The starting design was a 126-residue nanobody, modelled against the strands of a YaeQ family protein from Gammaproteobacteria.

Target: MALKPTIYKAQVELADSDRNHFESLALTIACHPSENLERMAVRLLAYCLQAARGLEFTRGLSSAEEPDLWRHADSGEVEQWIEVGQPEAPRLRKACGKAGEVVVYAFGRSADTWWKLNAEAITALPRIHVWQFDWGEVEALTALIKRTMQLNVSIVGGVLYVDNGSDSVSLEPRPLLSN

Starting nanobody: QVQLQESGGGLVMTGGSLRLSCAVSGRTLKNYVVAWFRQAPGKEREFVSGMNLDTGFTYSADSVKDRFTISRDKTKNTVYLQMNSLKPEDTAVYYCAAVNVGGRSVRYSEESFNYWGQGTQVTVSS

This is the structural model for those sequences.
């Protein structure tokens, strides 16, 4: 029997002042068997940062052919392709050929090394944006994650303020590239 | 089923303050957000500030974040918008609106709200 993902339910009150985007989000997020809590948390943050009609979580790590999140145009073509983690440049090159925009949210202890090794190739790609979360900030966020949770997320000046009514953390993703 | 009545509008000088009230009635307000919108002449109706009635979490548009405060009096089932440091560009008809956000995602824009008050005029003179 194949291992099943752990299902998280999140009600997120999103106040994104940078985009004037205010939304109550009812999210169901599968944490895959090969995925740690930190990676799932970054997928949640990416959803909040990019919240828009039609944005959805994918099968993620369970499908090599899908990003972590995407959004389709009404015509059916992929408007936005979102990767989380440390994707290699050839994968991003293919994504740029398939989608109108590619966004990467990098994180992890080795994210600086990943960027150093891949930056030249990624910088050559069109319509791609790369951000990096601080590992310690992501770790702190996982303390607020529960199987069923209510979170408040405020985005102001590029900083995410996340609270669950009792505890709070803040995260400031660093822009690495905007093409 | 949900009824909203605004009050407290009027004429005020630049730099002045005004408090709007939205009386909310209805027996199915669990999972509701109450929000203030405004519409200036010739412009689209825009979100100003809102509150989730279950959690107390509040939202404010960037243009009013430091000047307007939304609050609630549970005993009167009333939501308030305290408007400070008013500017001529705050002149508009202000509407109270409500929407159920339970079990689904809801963007806080005009088309998402099911219940609306009649509006109250706020005029900020130079």
């Amino acid at each position: 029997m194949a291992l099943k993902p752990t299902i998280y339910k999140a009600q997120v009150e999103l106040a994104d002042s940078d985009r004037n985007h205010f939304e109550s989000l009812a999210l169901t997020i599968a944490c895959h068997p090969s995925e740690n809590l930190e990676r799932m948390a970054v997928r949640l943050l990416a959803y909040c940062l990019q919240a828009a009609r039609g944005l959805e979580f994918t099968r993620g790590l369970s499908s090599a052919e899908e990003p972590d999140l995407w959004r389709h145009a009404d015509s059916g073509e992929v408007e936005q392709w979102i990767e989380v983690g440390q994707p290699e440049a050839p994968r991003l090159r293919k994504a740029c050929g398939k989608a109108g925009e590619v966004v990467v949210y990098a994180f992890g202890r080795s994210a600086d090394t990943w960027w150093k090794l891949n930056a030249e190739a990624i910088t050559a790609l069109p319509r791609i944006h790369v951000w990096q979360f601080d590992w310690g900030e992501v770790e702190a966020l996982t303390a607020l994650i529960k199987r069923t949770m209510q979170l408040n997320v405020s985005i102001v000046g590029g900083v995410l303020y996340v609270d669950n009514g009792s505890d709070s953390v803040s995260l400031e993703p660093r822009p690495l590239l905007s093409n | 089923q949900v009824q909203l009545q605004e009050s407290g509008g009027g004429l005020v000088m630049t730099g002045g303050s005004l408090r709007l009230s939205c009386a909310v009635s209805g027996r199915t307000l669990k999972n509701y957000v109450v929000a203030w919108f405004r519409q200036a002449p010739g412009k689209e109706r825009e979100f100003v500030s809102g509150m989730n009635l279950d959690t107390g979490f509040t939202y404010s548009a960037d243009s009013v974040k430091d000047r307007f405060t939304i609050s609630r009096d549970k005993t009167k089932n009333t939501v308030y918008l305290q408007m400070n440091s008013l500017k001529p560009e705050d002149t508009a008809v202000y509407y109270c609106a409500a929407v159920n956000v339970g079990g689904r995602s809801v963007r806080y824009s005009e088309e998402s709200f099911n219940y609306w008050g009649q509006g109250t005029q706020v005029t900020v003179s130079s």

Residues are numbered sequentially along each chain, not by an antibody scheme. The binder's CDR2 gathered Asn52, Phe57 and Tyr59 around target Glu13, while framework Phe47 leaned on target Phe22. CDR3 ran along target His21 to Ala26, and its Val106 and Tyr108 paired backbone to backbone with target Ser24 and Phe22. Nothing was measured at the bench: every structure and outcome here was computed.

## Position 52

The first variant changed binder asparagine 52 to proline, replacing an amide that hydrogen-bonded to target Glu13. It was predicted to bind far more weakly than the start. No reliable pose emerged, but proline cannot donate that bond, and its ring may also have distorted CDR2.

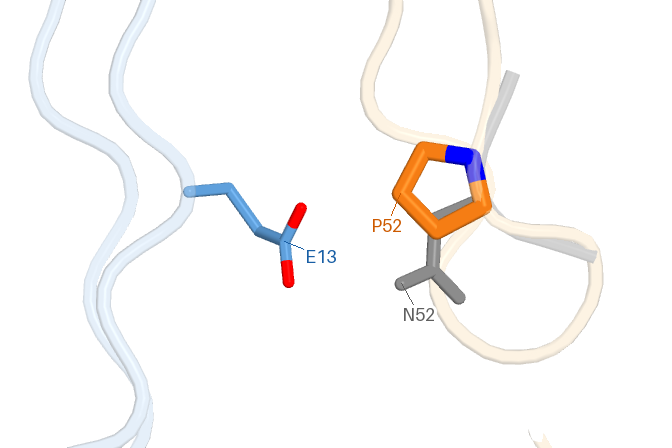
Asparagine 52 (gray) to proline (orange), overlaid on the earlier pose beside target Glu13 (blue). Each close-up shows one of several predicted models, with close polar atoms joined by dashes; the text goes by what most predictions agree on, which may be fewer bonds.

## Position 107

Next came binder arginine 107 to serine. The arginine lay against target His21 and Glu23 and hydrogen-bonded to the histidine. Predicted binding became much weaker, with no convincing placement on the target. Serine was probably too short to span those residues, and it offered no positive charge to the glutamate.

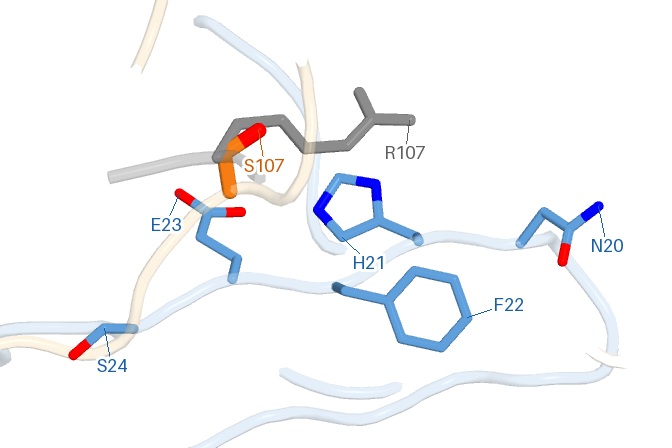
Arginine 107 to serine, overlaid on the earlier pose with target Asn20 to Ser24.

## Position 54

Swapping aspartate 54 to glutamine altered a CDR2 residue with no consistent target contact. This variant was predicted to bind more tightly and became the current lead. The glutamine made no lasting contact either, but binder Thr55 gained a hydrogen bond to target Glu13, and binder Asn52 settled against Glu13 and bonded to target Ser24. Binder Phe57 left target Ala15, binder Val101 left Ser24, and binder Arg107 lost its bond to target His21. Removing a negative charge may have eased the loop's approach to the glutamate.

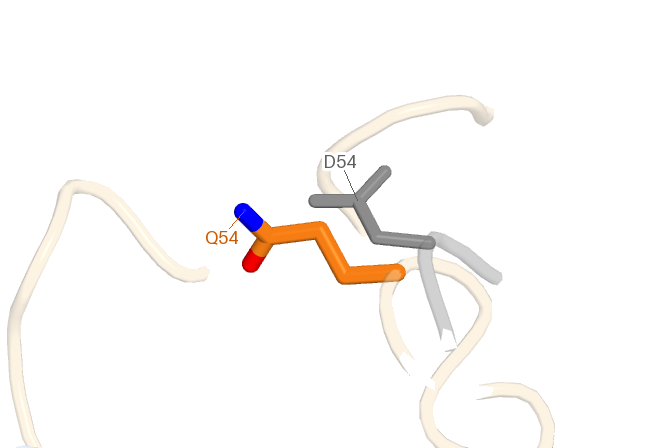
Aspartate 54 to glutamine, with the old binder overlaid on the new pose.

## Position 57

Binder phenylalanine 57 to glutamate replaced a ring resting on target Glu13 and Asn152. The variant was predicted to bind far more weakly than the current lead and had no dependable pose. It likely paid both for losing the ring and for bringing one carboxylate toward another.

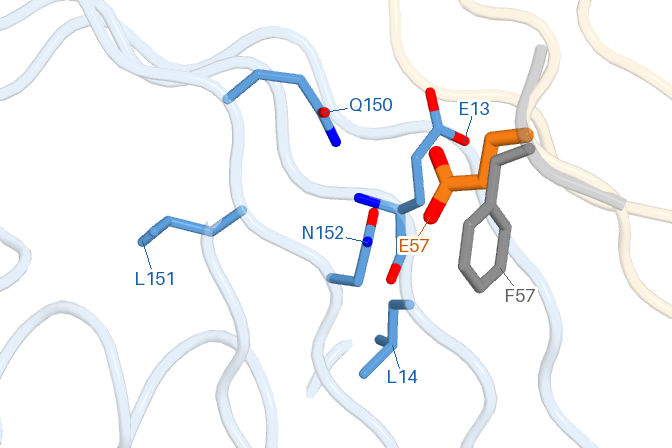
Phenylalanine 57 to glutamate, overlaid on the earlier pose near target Glu13, Gln150 and Asn152.

## Positions 57 and 108

Two binder swaps came together, phenylalanine 57 to asparagine and tyrosine 108 to lysine. The phenylalanine covered target Glu13 and Asn152; the tyrosine, besides its backbone pairing, touched target Phe22 and Glu23 and hydrogen-bonded to Ser24. Much weaker binding was predicted, without a trustworthy pose. Lost aromatic packing was a plausible cause, though this variant could not apportion the blame.

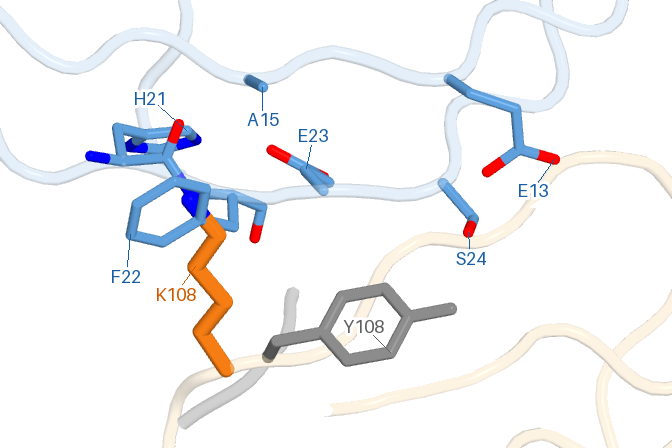
Tyrosine 108 to lysine, overlaid on the earlier pose near target Phe22, Glu23 and Ser24.

## Position 107 again

Binder arginine 107 to tyrosine changed the side chain still lying along target His21 and Glu23. The result was predicted to bind much more weakly and could not be placed reliably. Since neither serine nor a large ring substituted, arginine's charge or flexible reach probably mattered more than bulk.

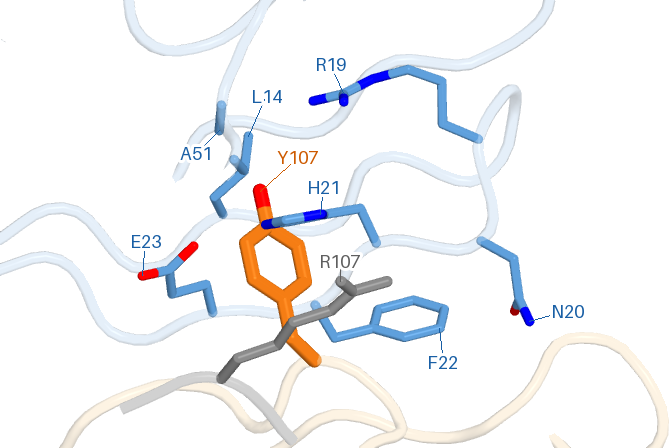
Arginine 107 to tyrosine, overlaid on the earlier pose near target His21 and Glu23.

## Position 109

In CDR3, serine 109 to isoleucine replaced a residue with no regular hold on the target. The prediction was for tighter binding, making this the current lead. Isoleucine picked up no contacts, so the interface offered no explanation; conceivably its branched side chain steadied the backbone beside binder Tyr108.

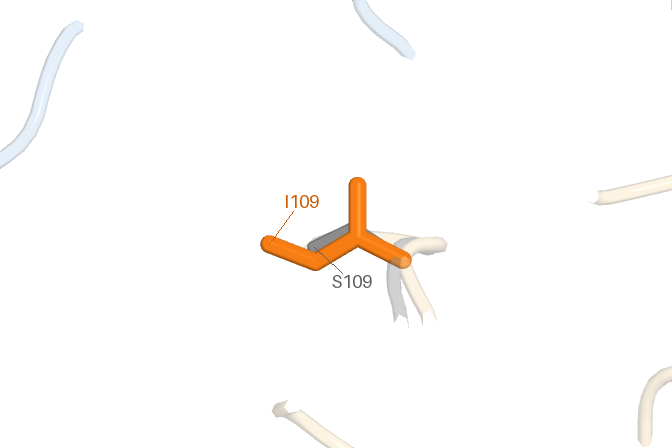
Serine 109 to isoleucine, with no target residue near enough to draw.

## Position 31

Asparagine 31 to aspartate altered a CDR1 residue that did not steadily touch the target. This variant was predicted to bind more weakly and was dropped. The aspartate also lacked contacts, leaving the cause unclear, although extra negative charge might suit a site bearing two glutamates poorly.

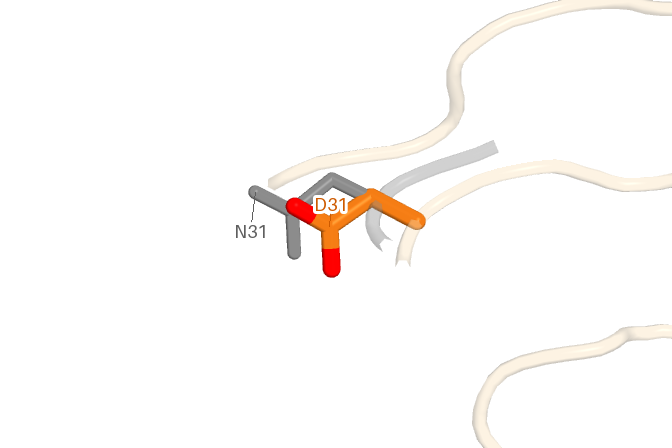
Asparagine 31 to aspartate, with no target residue in drawing range.

## Position 104

Arginine 104 to leucine changed a CDR3 residue that only grazed target Ser24 and Ala26. Binding was predicted to be far weaker. Leucine brushed the same pair, so contacts did not account for the loss. The arginine may have contributed through its charge or by supporting the loop's shape.

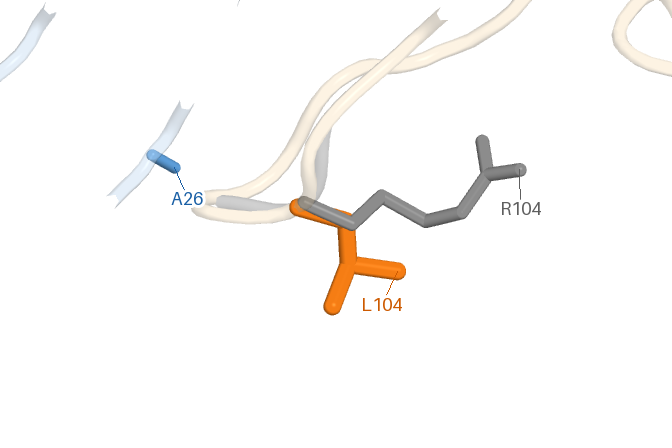
Arginine 104 to leucine beside target Ala26.

## Positions 59 and 105

This variant combined binder tyrosine 59 to tryptophan with serine 105 to threonine. The tyrosine hydrogen-bonded to target Glu13 and covered Glu13, Leu14, Ala15 and Phe22; the serine touched target Leu25 and bonded to the Ala26 backbone. Together they gave much weaker predicted binding.

Tryptophan kept only target Ala15 and Phe22, while threonine retained serine's contacts and added target Glu23. Binder Val101 and Gly103 made backbone bonds to target Gln11, Val101 regained target Ser24, and binder Thr55 stopped resting on Glu13. The loops seemed to have shifted, and either swap could have been responsible.

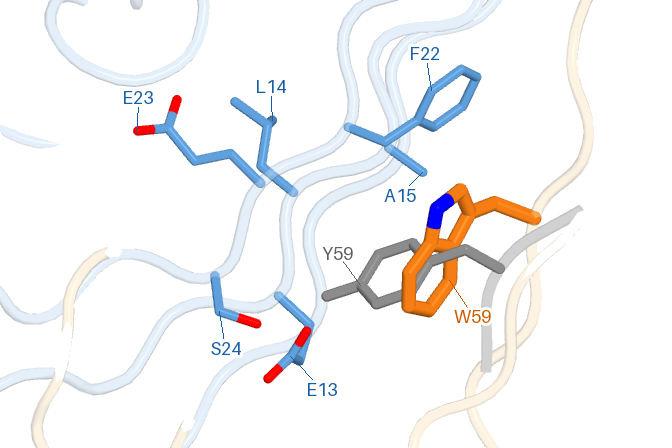
Tyrosine 59 to tryptophan among target Glu13, Leu14, Ala15 and Phe22.

## Positions 34 and 101

Valine 34 to methionine in CDR1 accompanied valine 101 to leucine in CDR3. Neither valine consistently met the target in the current lead. The variant was predicted to bind more tightly, and both swaps were carried forward. Neither new residue engaged the target; better packing within the nanobody was possible, but neither could be credited alone.

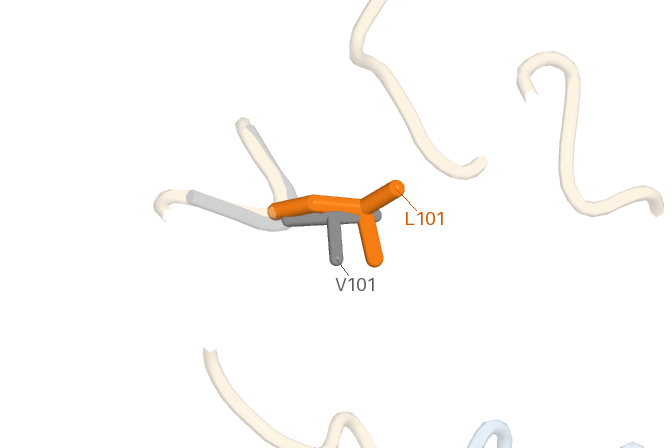
Valine 101 to leucine, with no target residue close enough to show.

## Position 57 again

Binder phenylalanine 57 to asparagine now came alone, replacing the ring over target Glu13 and Asn152. Predicted binding weakened sharply, and no reliable pose was found. A neutral polar residue had thus fared like glutamate, suggesting that losing the ring was costly even without charge repulsion.

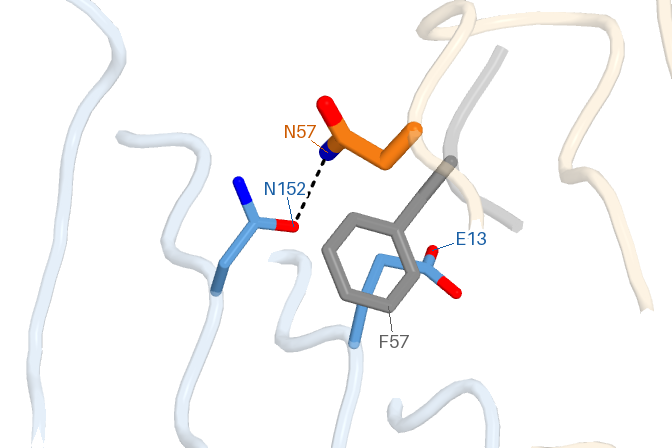
Phenylalanine 57 to asparagine beside target Glu13 and Asn152.

## Position 33

Valine 33 to alanine trimmed a CDR1 side chain with no persistent target contact. Tighter binding was predicted, and the variant took over as the current lead. Alanine added no contact to explain this, though a smaller residue may have given neighbouring loops room to settle.

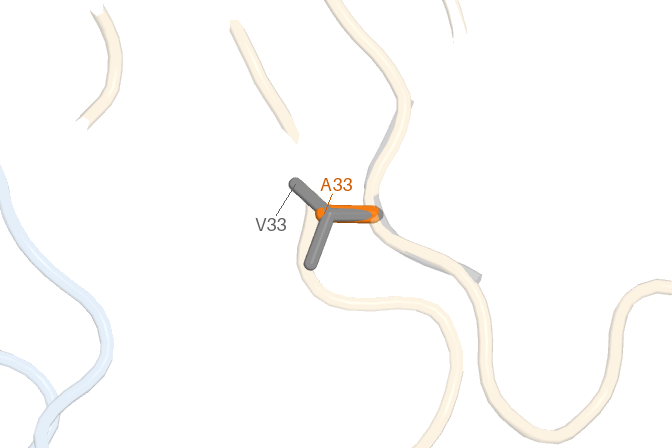
Valine 33 to alanine, with no target residue near enough to appear.

## Position 105

Binder serine 105 to threonine, by itself, added a methyl group where serine met target Leu25 and bonded to the Ala26 backbone. It was predicted to bind far more weakly. Threonine kept both contacts and again reached target Glu23, while binder Tyr59 lost a hydrogen bond it had acquired to target Ser24. The methyl may have nudged the loops out of alignment. This swap could have explained the earlier paired result, leaving tryptophan's own effect unknown.

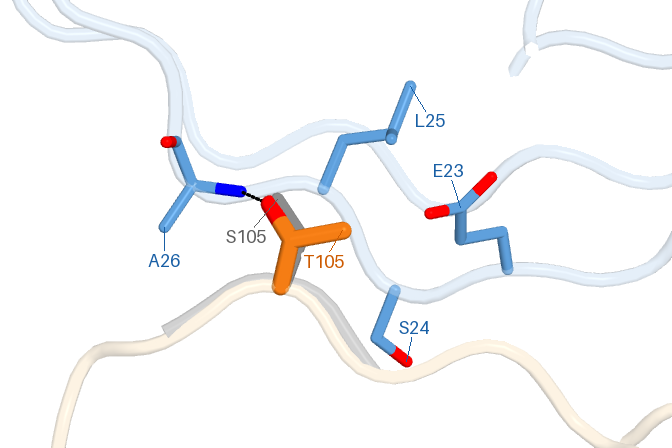
Serine 105 to threonine alongside target Glu23 to Ala26.

## Position 59

Binder tyrosine 59 to phenylalanine removed a hydroxyl. By now the tyrosine lay on target Glu13, Ala15 and Phe22, hydrogen-bonding to Glu13, Ser24 and the backbones of Leu14 and Glu23. Predicted binding was essentially unchanged, and the current lead stayed. Phenylalanine made none of those bonds but covered the same residues plus Leu14, suggesting that the ring did most of the work. Interface hydrogen bonds often only repay those lost to water.

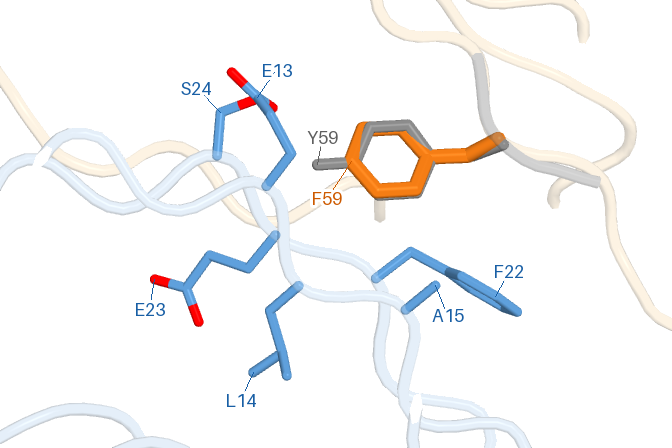
Tyrosine 59 to phenylalanine among target Glu13, Ala15, Phe22 and Ser24.

## Position 59 again

Binder tyrosine 59 to arginine replaced that same ring over target Glu13, Ala15 and Phe22 with a flexible cation. This variant was predicted to bind much more weakly. Arginine touched target Glu13, Ala15 and Asn152, bonding to Asn152 and the Glu13 backbone, but left Phe22. Binder Phe57 gained target Gln150 and Leu151, and binder Tyr108 bonded to Glu13, while binder Asn52 and Thr55 lost contacts with that glutamate. The new interactions apparently could not replace a ring against Phe22.

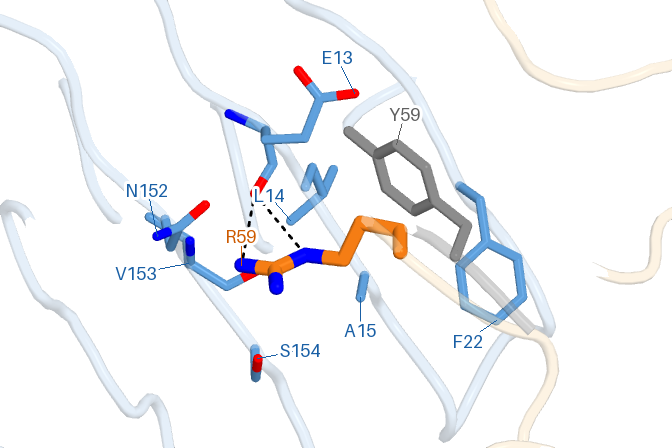
Tyrosine 59 to arginine near target Glu13, Ala15, Phe22 and Asn152.

## Positions 105 and 108

In CDR3, serine 105 to tyrosine was paired with tyrosine 108 to threonine. The serine had held target Leu25 and Ala26, and the tyrosine target Phe22, Glu23 and Ser24. Far weaker binding was predicted, with no credible pose. Crowding at 105, a missing ring at 108, or both could have been responsible.

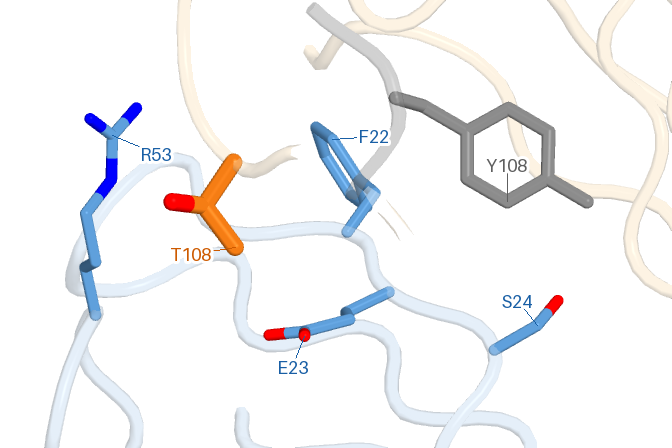
Tyrosine 108 to threonine, overlaid on the earlier pose near target Phe22, Glu23 and Ser24.

## The ring at position 57

Binder phenylalanine 57 to tyrosine added a hydroxyl to the ring on target Glu13 and Asn152. The variant was predicted to bind about as tightly as the current lead and was not adopted. Tyrosine kept both contacts, consistent with the aromatic ring being what counted here.

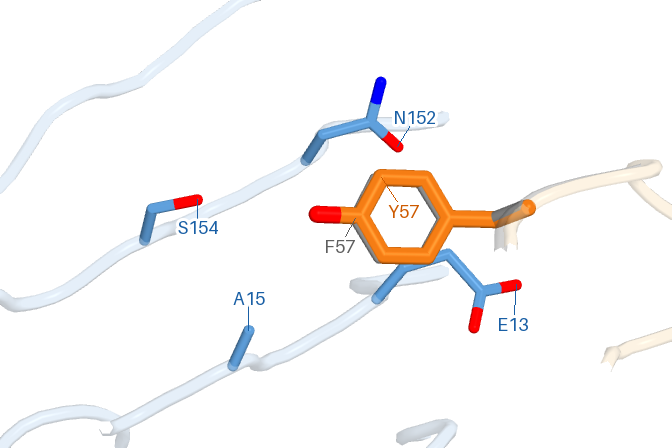
Phenylalanine 57 to tyrosine near target Glu13, Ala15, Asn152 and Ser154.

## The final design

The best design carried aspartate 54 to glutamine, serine 109 to isoleucine, valine 34 to methionine, valine 101 to leucine and valine 33 to alanine. It was predicted to bind far more tightly than the start, with a confidently modelled interface.

Final nanobody: QVQLQESGGGLVMTGGSLRLSCAVSGRTLKNYAMAWFRQAPGKEREFVSGMNLQTGFTYSADSVKDRFTISRDKTKNTVYLQMNSLKPEDTAVYYCAAVNLGGRSVRYIEESFNYWGQGTQVTVSS

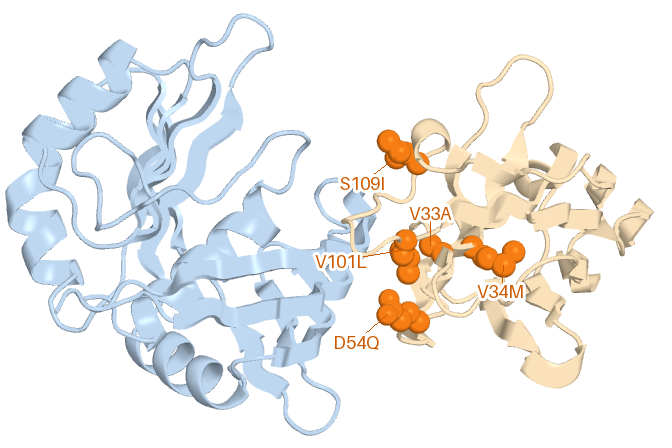
The final complex, with the target pale blue, the binder pale orange and side chains that differ from the start as orange spheres.

Against this target, the predictions favored aromatic rings at binder positions 57 and 59, the first over target Glu13 and Asn152, the second over Glu13, Ala15 and Phe22. Phenylalanine or tyrosine served at either. Around them, binder Asn52 and Thr55 supplied hydrogen bonds to target Glu13, while framework Phe47 and Asp62 met target Phe22 and Ser17; of these four, only Asn52 was tested. Along the target's His21 to Ala26 stretch, the favored CDR3 kept a small serine at 105, arginine at 107, and backbone pairing through Val106 and Tyr108. The ring at 108 probably mattered too, but it was never swapped alone.

The predictions disfavored proline at binder position 52, non-aromatic polar residues at 57 or 59, even an extra methyl at 105, aspartate at 31, and the replacements tried for Arg104 and Arg107. Every predicted gain came from positions without steady target contact at the time, so the favored approach was to preserve the contacting side chains and tune the charge and shape of the loops around them.